User: I have a nanobody designed against a TipAS antibiotic-recognition domain-containing protein from Lachnospiraceae, possibly just one domain of it.

Target: MASKRFEKGSEEWQMFREYWALCQQFWELEDNDEYWEQVIYSTNEFYKKYKENNEIFAKEIALALVDTLDKKSKKEKEP

Starting nanobody: QVQLVESGGGLVQAGGSLRLSCAASGRTFRYYAAGWFRQAPGKEREFVAAISSSGGSTYYADSVKGRFTISRDNAKNTVYLQMNSLKPEDTAVYYCAALASLEDPGDEGAYWYWGQGTQVTVSS

The predicted pose of the binder on its target:
């Protein structure tokens, strides 16, 4: 099966780079409203930037990050 | 992770009232804005109302202004749509949805989570 190469500088390449940075930005969880407001805001800004040409994928990975951080916060709170 | 479940739909006479509820699961729901959409048979889904995460800002479609009121109770993780002075043209399936910001509350693509819908039927 043919594969697609994401060329350096392409939209897909930029999207994955920015997603990586977004994940790193929030990977250290905080238990406060300011942190979660920023998680929601920043992931939405990521989605809006990439939705024109990659709506389905950008939405799914934005949701995946928020849901992952939420699940991680539940694990840290469980005794 | 956020799951939305609507309730409160049913059959009502024109001029009557109904209150829809949207119960959310998930601890992050209170950081989302929320909205209501509706879809009549054979028609496109249309925006009804939206509310900010804090409840401080509300938006309404022109067709429902003055008759419908959106509200939320973050302690109960619930959003409400109070529908008064109902008309036959309000007959539709009503959907609850959540979005990250209210920049364009009528844009369905901005909404990240959707409920299954609840039927509202207004008889003449």
């Amino acid at each position: 099966m043919a594969s697609k190469r994401f060329e350096k500088g392409s939209e897909e390449w930029q999207m994955f780079r920015e997603y990586w940075a977004l994940c790193q930005q929030f990977w250290e969880l905080e238990d406060n409203d300011e942190y979660w407001e920023q998680v929601i805001y920043s992931t939405n800004e990521f989605y809006k930037k990439y939705k024109e040409n990659n709506e389905i994928f950008a939405k799914e990975i934005a949701l995946a990050l928020v849901d992952t951080l939420d699940k991680k916060s539940k694990k840290e709170k469980e005794p | 992770q956020v799951q939305l479940v609507e309730s409160g739909g049913g059959l009502v006479q024109a001029g009557g009232s109904l209150r829809l509820s949207c119960a959310a699961s998930g601890r992050t729901f209170r950081y989302y804005a929320a909205g209501w959409f509706r879809q009549a048979p054979g028609k496109e889904r249309e925006f009804v109302a939206a509310i900010s995460s804090s409840g401080g800002s509300t938006y309404y479609a022109d067709s429902v202004k003055g008759r419908f009121t959106i509200s939320r109770d973050n302690a109960k993780n619930t959003v409400y749509l109070q529908m008064n002075s109902l008309k036959p043209e309000d007959t539709a399936v009503y959907y609850c949805a959540a979005l990250a910001s209210l920049e364009d509350p009528g844009d369905e693509g901005a909404y990240w989570y959707w409920g299954q819908g609840t039927q509202v039927t207004v008889s003449s």

How does it sit?

Advisor: All structures and binding effects here are computed, not measured. Numbering runs sequentially along each chain, without an antibody scheme.

The nanobody lies against a helical surface. Its CDR1 loop meets the target's D33, W36, E37, I40, D70 and S73. CDR3 reaches the target's T43, N44, K48, K59, L63 and D67, while framework residue Q1 touches the target's D67 and K71. Each variant is compared with its parent, the best design so far.

User: What does G109S do? This CDR3 glycine only grazes the target's Y47 and K59.

Advisor: It is predicted to boost binding. S109 hydrogen-bonds to the target's K51 and makes a backbone hydrogen bond with Y47. A small hydroxyl probably suits this polar spot without crowding it. This variant becomes the parent.

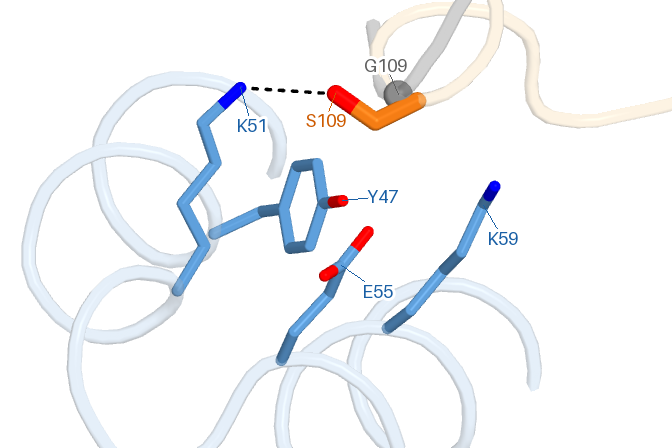
G109S beside the target's Y47, K51, E55 and K59, with the old side chain gray, the new one orange and target residues blue. Only one of the repeated predictions is pictured each time, with dashes for its possible hydrogen bonds; only those that persist from model to model count as bonds in the text.

User: And Y31N in CDR1? The tyrosine hydrogen-bonds to the target's D33 and packs against D33, W36 and E37.

Advisor: Predicted affinity is lower. N31 trades those contacts for the target's I40, and a short polar side chain probably covers this partly hydrophobic patch poorly. Y31 stays.

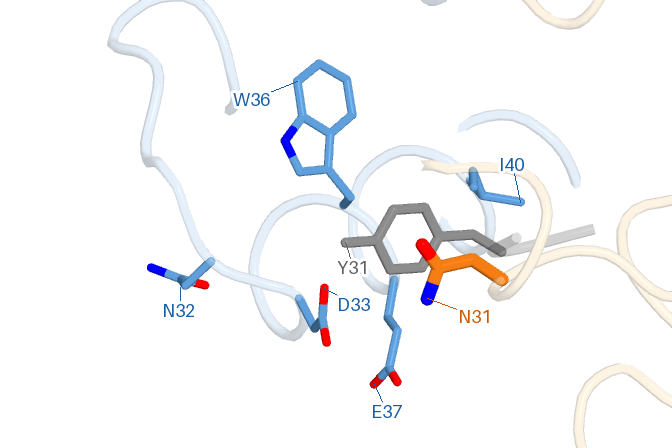
Y31N with the target's N32, D33, W36, E37 and I40.

User: What about Y111W? This CDR3 tyrosine has a backbone hydrogen bond with the target's K59.

Advisor: The predicted effect is negative, so the edit is dropped. That bond survives, and the local contacts don't explain the decline.

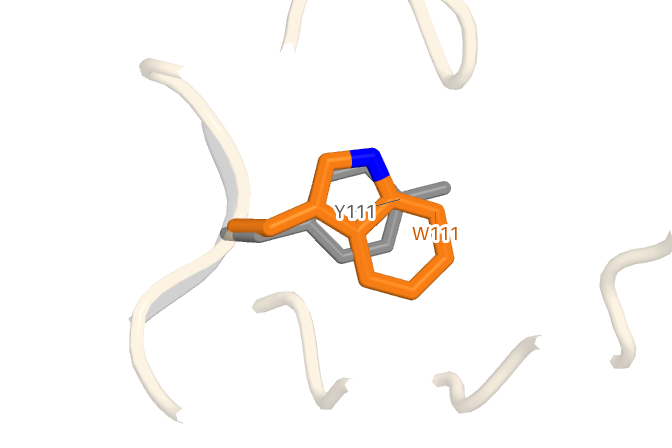
Y111W, with no target residue near enough to draw.

User: In this parent, CDR1's R27 hydrogen-bonds to the target's S73, rests against K74 and lies near the like-charged K77. How does R27I fare?

Advisor: It is predicted to diminish binding. I27 finds no lasting partner, the nanobody's T28 loses the target's W36 and D70, and its Q1 stops packing against D67. A branched hydrophobe may sit badly at this polar edge and unsettle its neighbors. The parent stands.

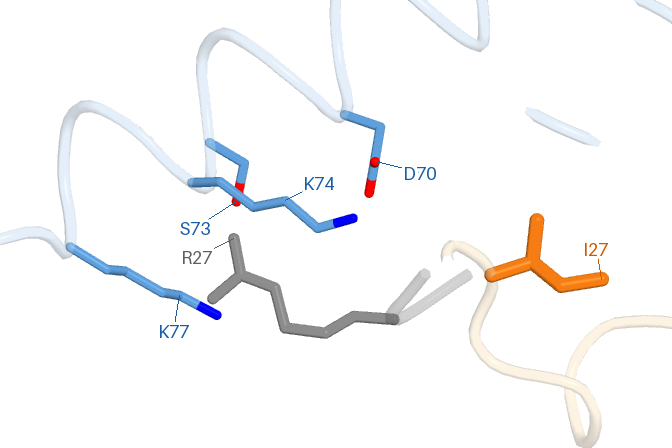
R27I with the target's D70, S73, K74 and K77.

User: Suppose the tyrosine against the target's D33, W36 and E37 becomes isoleucine, Y31I?

Advisor: Predicted affinity is about the same. I31 loses the target's D33 but packs against W36, E37 and I40. Given the asparagine result, nonpolar coverage seems to matter more than the hydrogen bond. The parent keeps Y31.

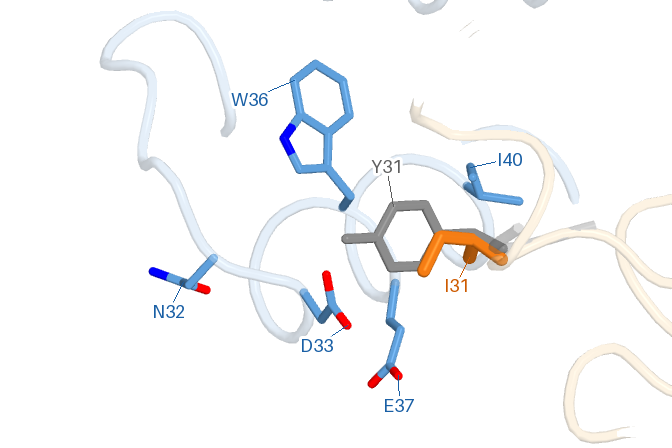
Y31I with the target's N32, D33, W36, E37 and I40.

User: S109 bonds with the target's Y47 and K51. What happens with S109E?

Advisor: The predicted effect is negative. E109 keeps the backbone bond with Y47 but loses K51, despite their opposite charges. Glutamate may be too long, or repelled by the target's nearby E55. Serine remains.

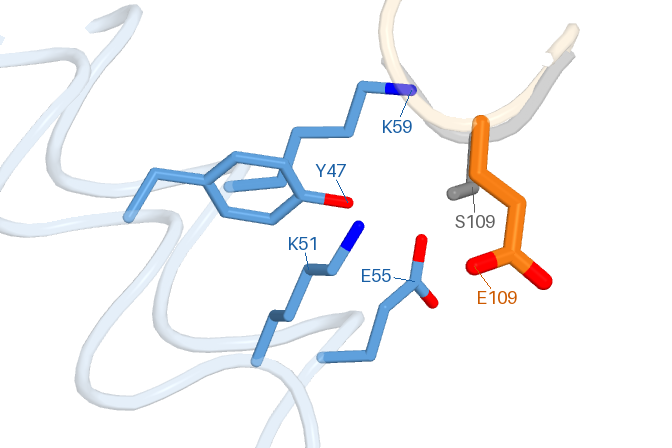
S109E with the target's Y47, K51, E55 and K59.

User: How about R30Y in CDR1, where the arginine forms a salt bridge with the target's D33?

Advisor: The predicted effect is neutral, and the edit is not kept. Y30 only brushes D33, suggesting that the bridge contributes little.

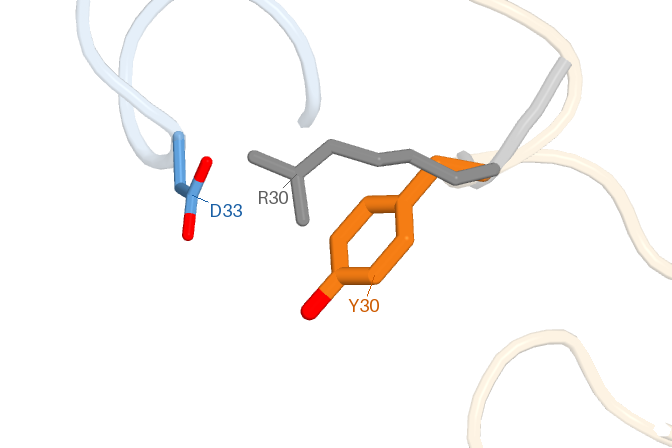
R30Y with the target's D33.

User: CDR1's G26 makes only glancing contact with the target's D70 and K74. What does G26Q do?

Advisor: Predicted binding is essentially unchanged. Q26 packs against the target's D70, and the nanobody's Q1 gains a backbone hydrogen bond with D67, but its R27 loses S73 and K74. These shifts may cancel. G26 stays.

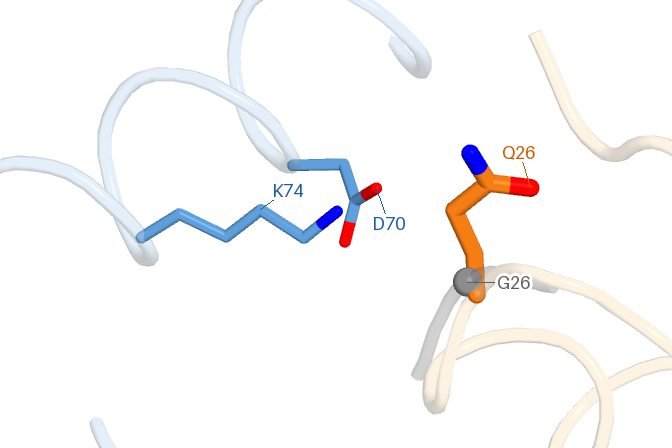
G26Q with the target's D70 and K74.

User: And E108L in CDR3? The glutamate hardly reaches the target's K59.

Advisor: Predicted affinity holds level, so the parent is retained. L108 has no consistent target contact, and this side chain probably lies outside the working interface.

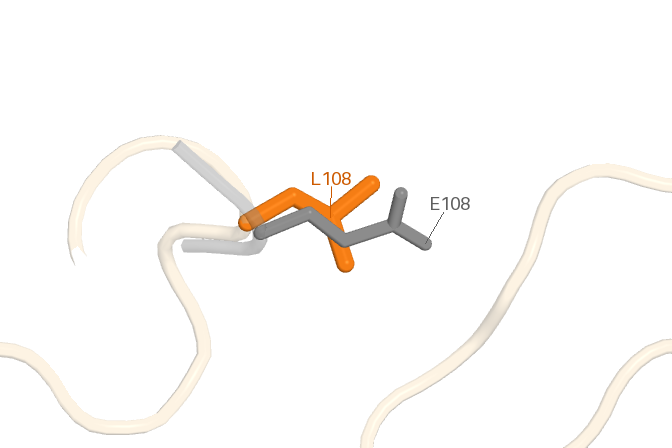
E108L, with no target residue near enough to draw.

User: CDR3's A100 sits against the target's N44. What about A100D?

Advisor: It is predicted to diminish binding sharply. No reliable bound arrangement emerges, so its contacts can't be read. Possibly a larger, charged group cannot fit or stay hydrated here. Alanine remains.

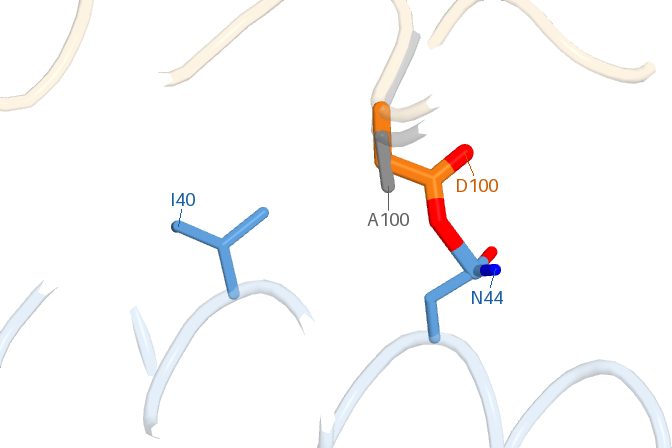
A100D with the target's I40 and N44.

User: What if R30L replaces the arginine paired with the target's D33?

Advisor: There is no appreciable predicted change. L30 makes no persistent target contact, again suggesting that the salt bridge is dispensable. The parent keeps R30.

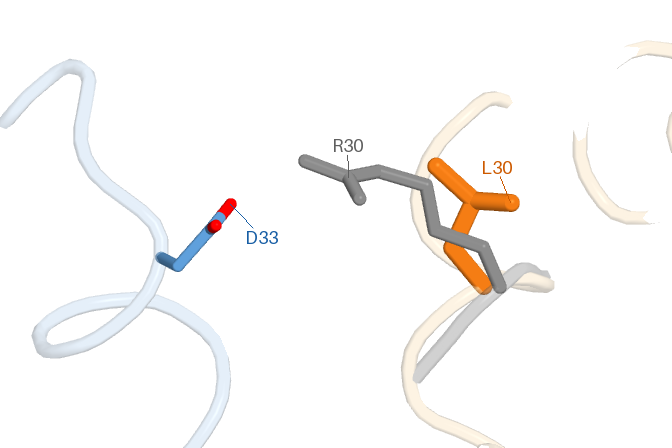
R30L with the target's D33.

User: CDR1's T28 lies against the target's W36 and D70. How does T28I fare?

Advisor: Predicted affinity is higher. I28 touches the same residues, while the nanobody's W112 gains a hydrogen bond to the target's N44 and packing against A62. Isoleucine keeps threonine's branching but is more hydrophobic, which probably suits the tryptophan ring. This is the new parent.

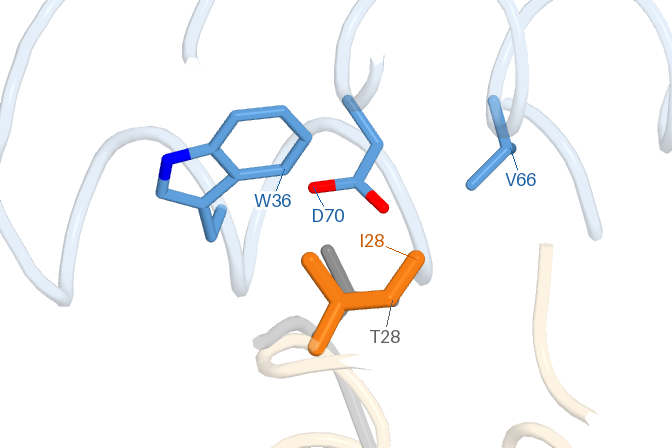
T28I with the target's W36, V66 and D70.

User: R27 now has a salt bridge with the target's D70 and a hydrogen bond to S73. What does R27N do?

Advisor: The predicted effect is positive, and the edit carries forward. N27 merely skims the target's D70 and K74, while the nanobody's W112 exchanges T43 for Y47 and K59. The local contacts don't explain the gain. Asparagine may suit the loop by removing positive charge near the target's lysines while staying polar, unlike isoleucine, though that edit had a different parent.

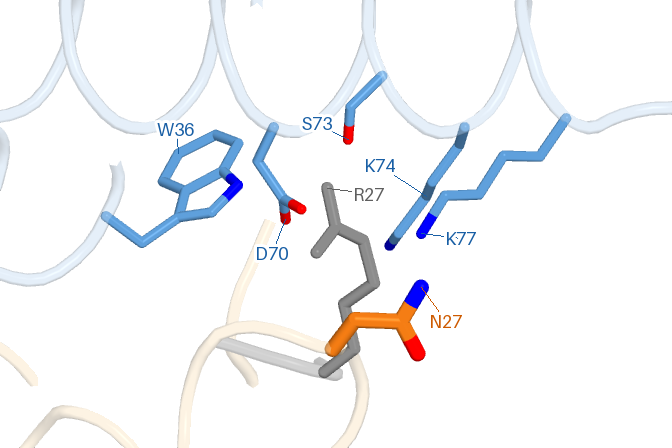
R27N with the target's W36, D70, S73, K74 and K77.

User: And Y32R? This CDR1 tyrosine packs against the target's I40.

Advisor: Predicted affinity is much lower. R32 still touches the target's I40, but the nanobody's Y31 loses that contact, its W112 loses K59 and its Q1 loses D67. A charge is probably a poor substitute for a ring on this hydrophobic spot. Y32 stays.

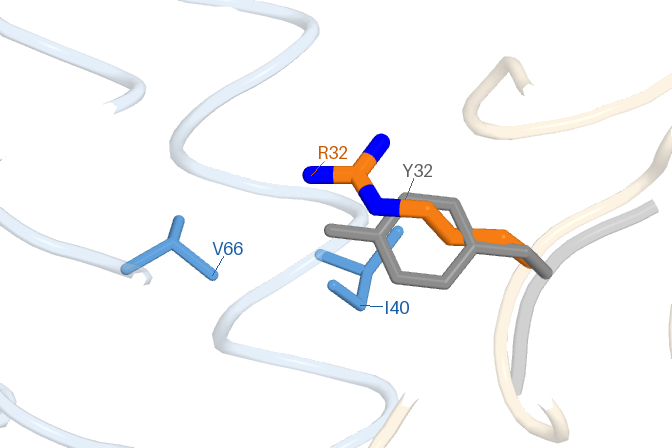
Y32R with the target's I40 and V66.

User: What about Y111E, at the tyrosine with the backbone bond to the target's K59?

Advisor: The predicted effect is strongly negative, so it is discarded. The bond persists, but the nanobody's S109 loses its bond with the target's Y47, and its W112 slips from Y47 and K59 toward T43. Since tryptophan also falls short, tyrosine's particular shape may support the CDR3 loop.

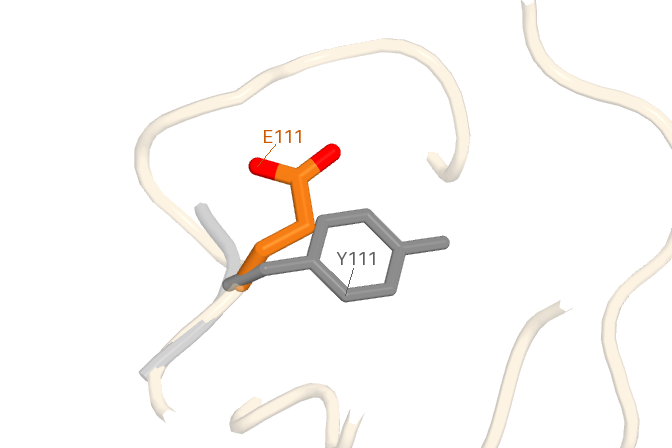
Y111E, with no target residue near enough to draw.

User: S109 currently has backbone bonds with the target's Y47 and K59, plus its hydrogen bond to K51. What happens with S109W?

Advisor: It is predicted to diminish binding greatly. W109 retains the backbone bonds and packs against the target's E55, but K51 loses both that hydrogen bond and its salt bridge with the nanobody's D107. As with glutamate, a larger side chain seems to disrupt the arrangement around K51. Serine stays.

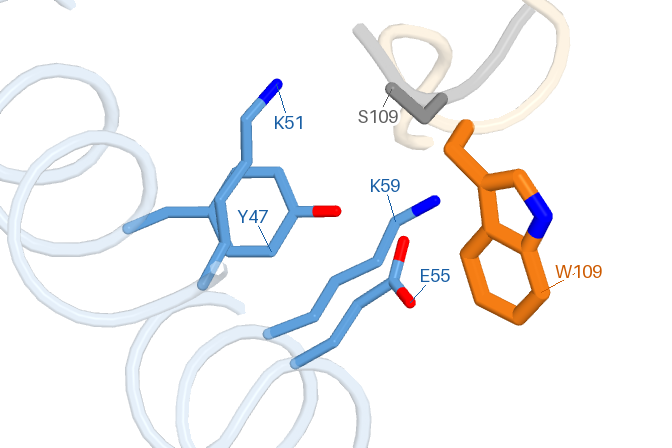
S109W with the target's Y47, K51, E55 and K59.

User: Which design comes out best?

Advisor: The one combining G109S, T28I and R27N. Its predicted affinity is much higher than the starting nanobody's, and its interface is modelled with confidence.

Final nanobody: QVQLVESGGGLVQAGGSLRLSCAASGNIFRYYAAGWFRQAPGKEREFVAAISSSGGSTYYADSVKGRFTISRDNAKNTVYLQMNSLKPEDTAVYYCAALASLEDPGDESAYWYWGQGTQVTVSS

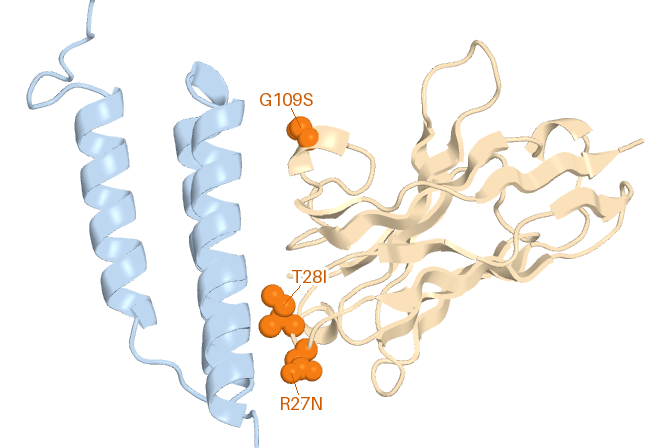
The final complex, with the target pale blue, the nanobody pale orange and side chains that differ from the start as orange spheres.

User: So what does this target want from a binder?

Advisor: In CDR1, the predictions favor nonpolar coverage of the target's W36 and I40, using isoleucine at 28, tyrosine or isoleucine at 31 and tyrosine at 32. Neutral, polar asparagine is preferred at 27.

In CDR3, they favor small alanine at 100 against the target's N44, serine at 109 bonding to K51, and tyrosine at 111. The nanobody's W112 spans the target's N44, Y47, K59, A62 and L63, and its Y113 meets L63 and D67. Its E103 and D107 pair with the target's K48 and K51. No variant tests those four nanobody positions, so their importance is inferred from contacts alone.

Positions 26, 30 and 108 tolerate the edits tried. The predictions argue against arginine at 32, acidic residues at 100, 109 or 111, tryptophan at 109 or 111, isoleucine at 27 and asparagine at 31.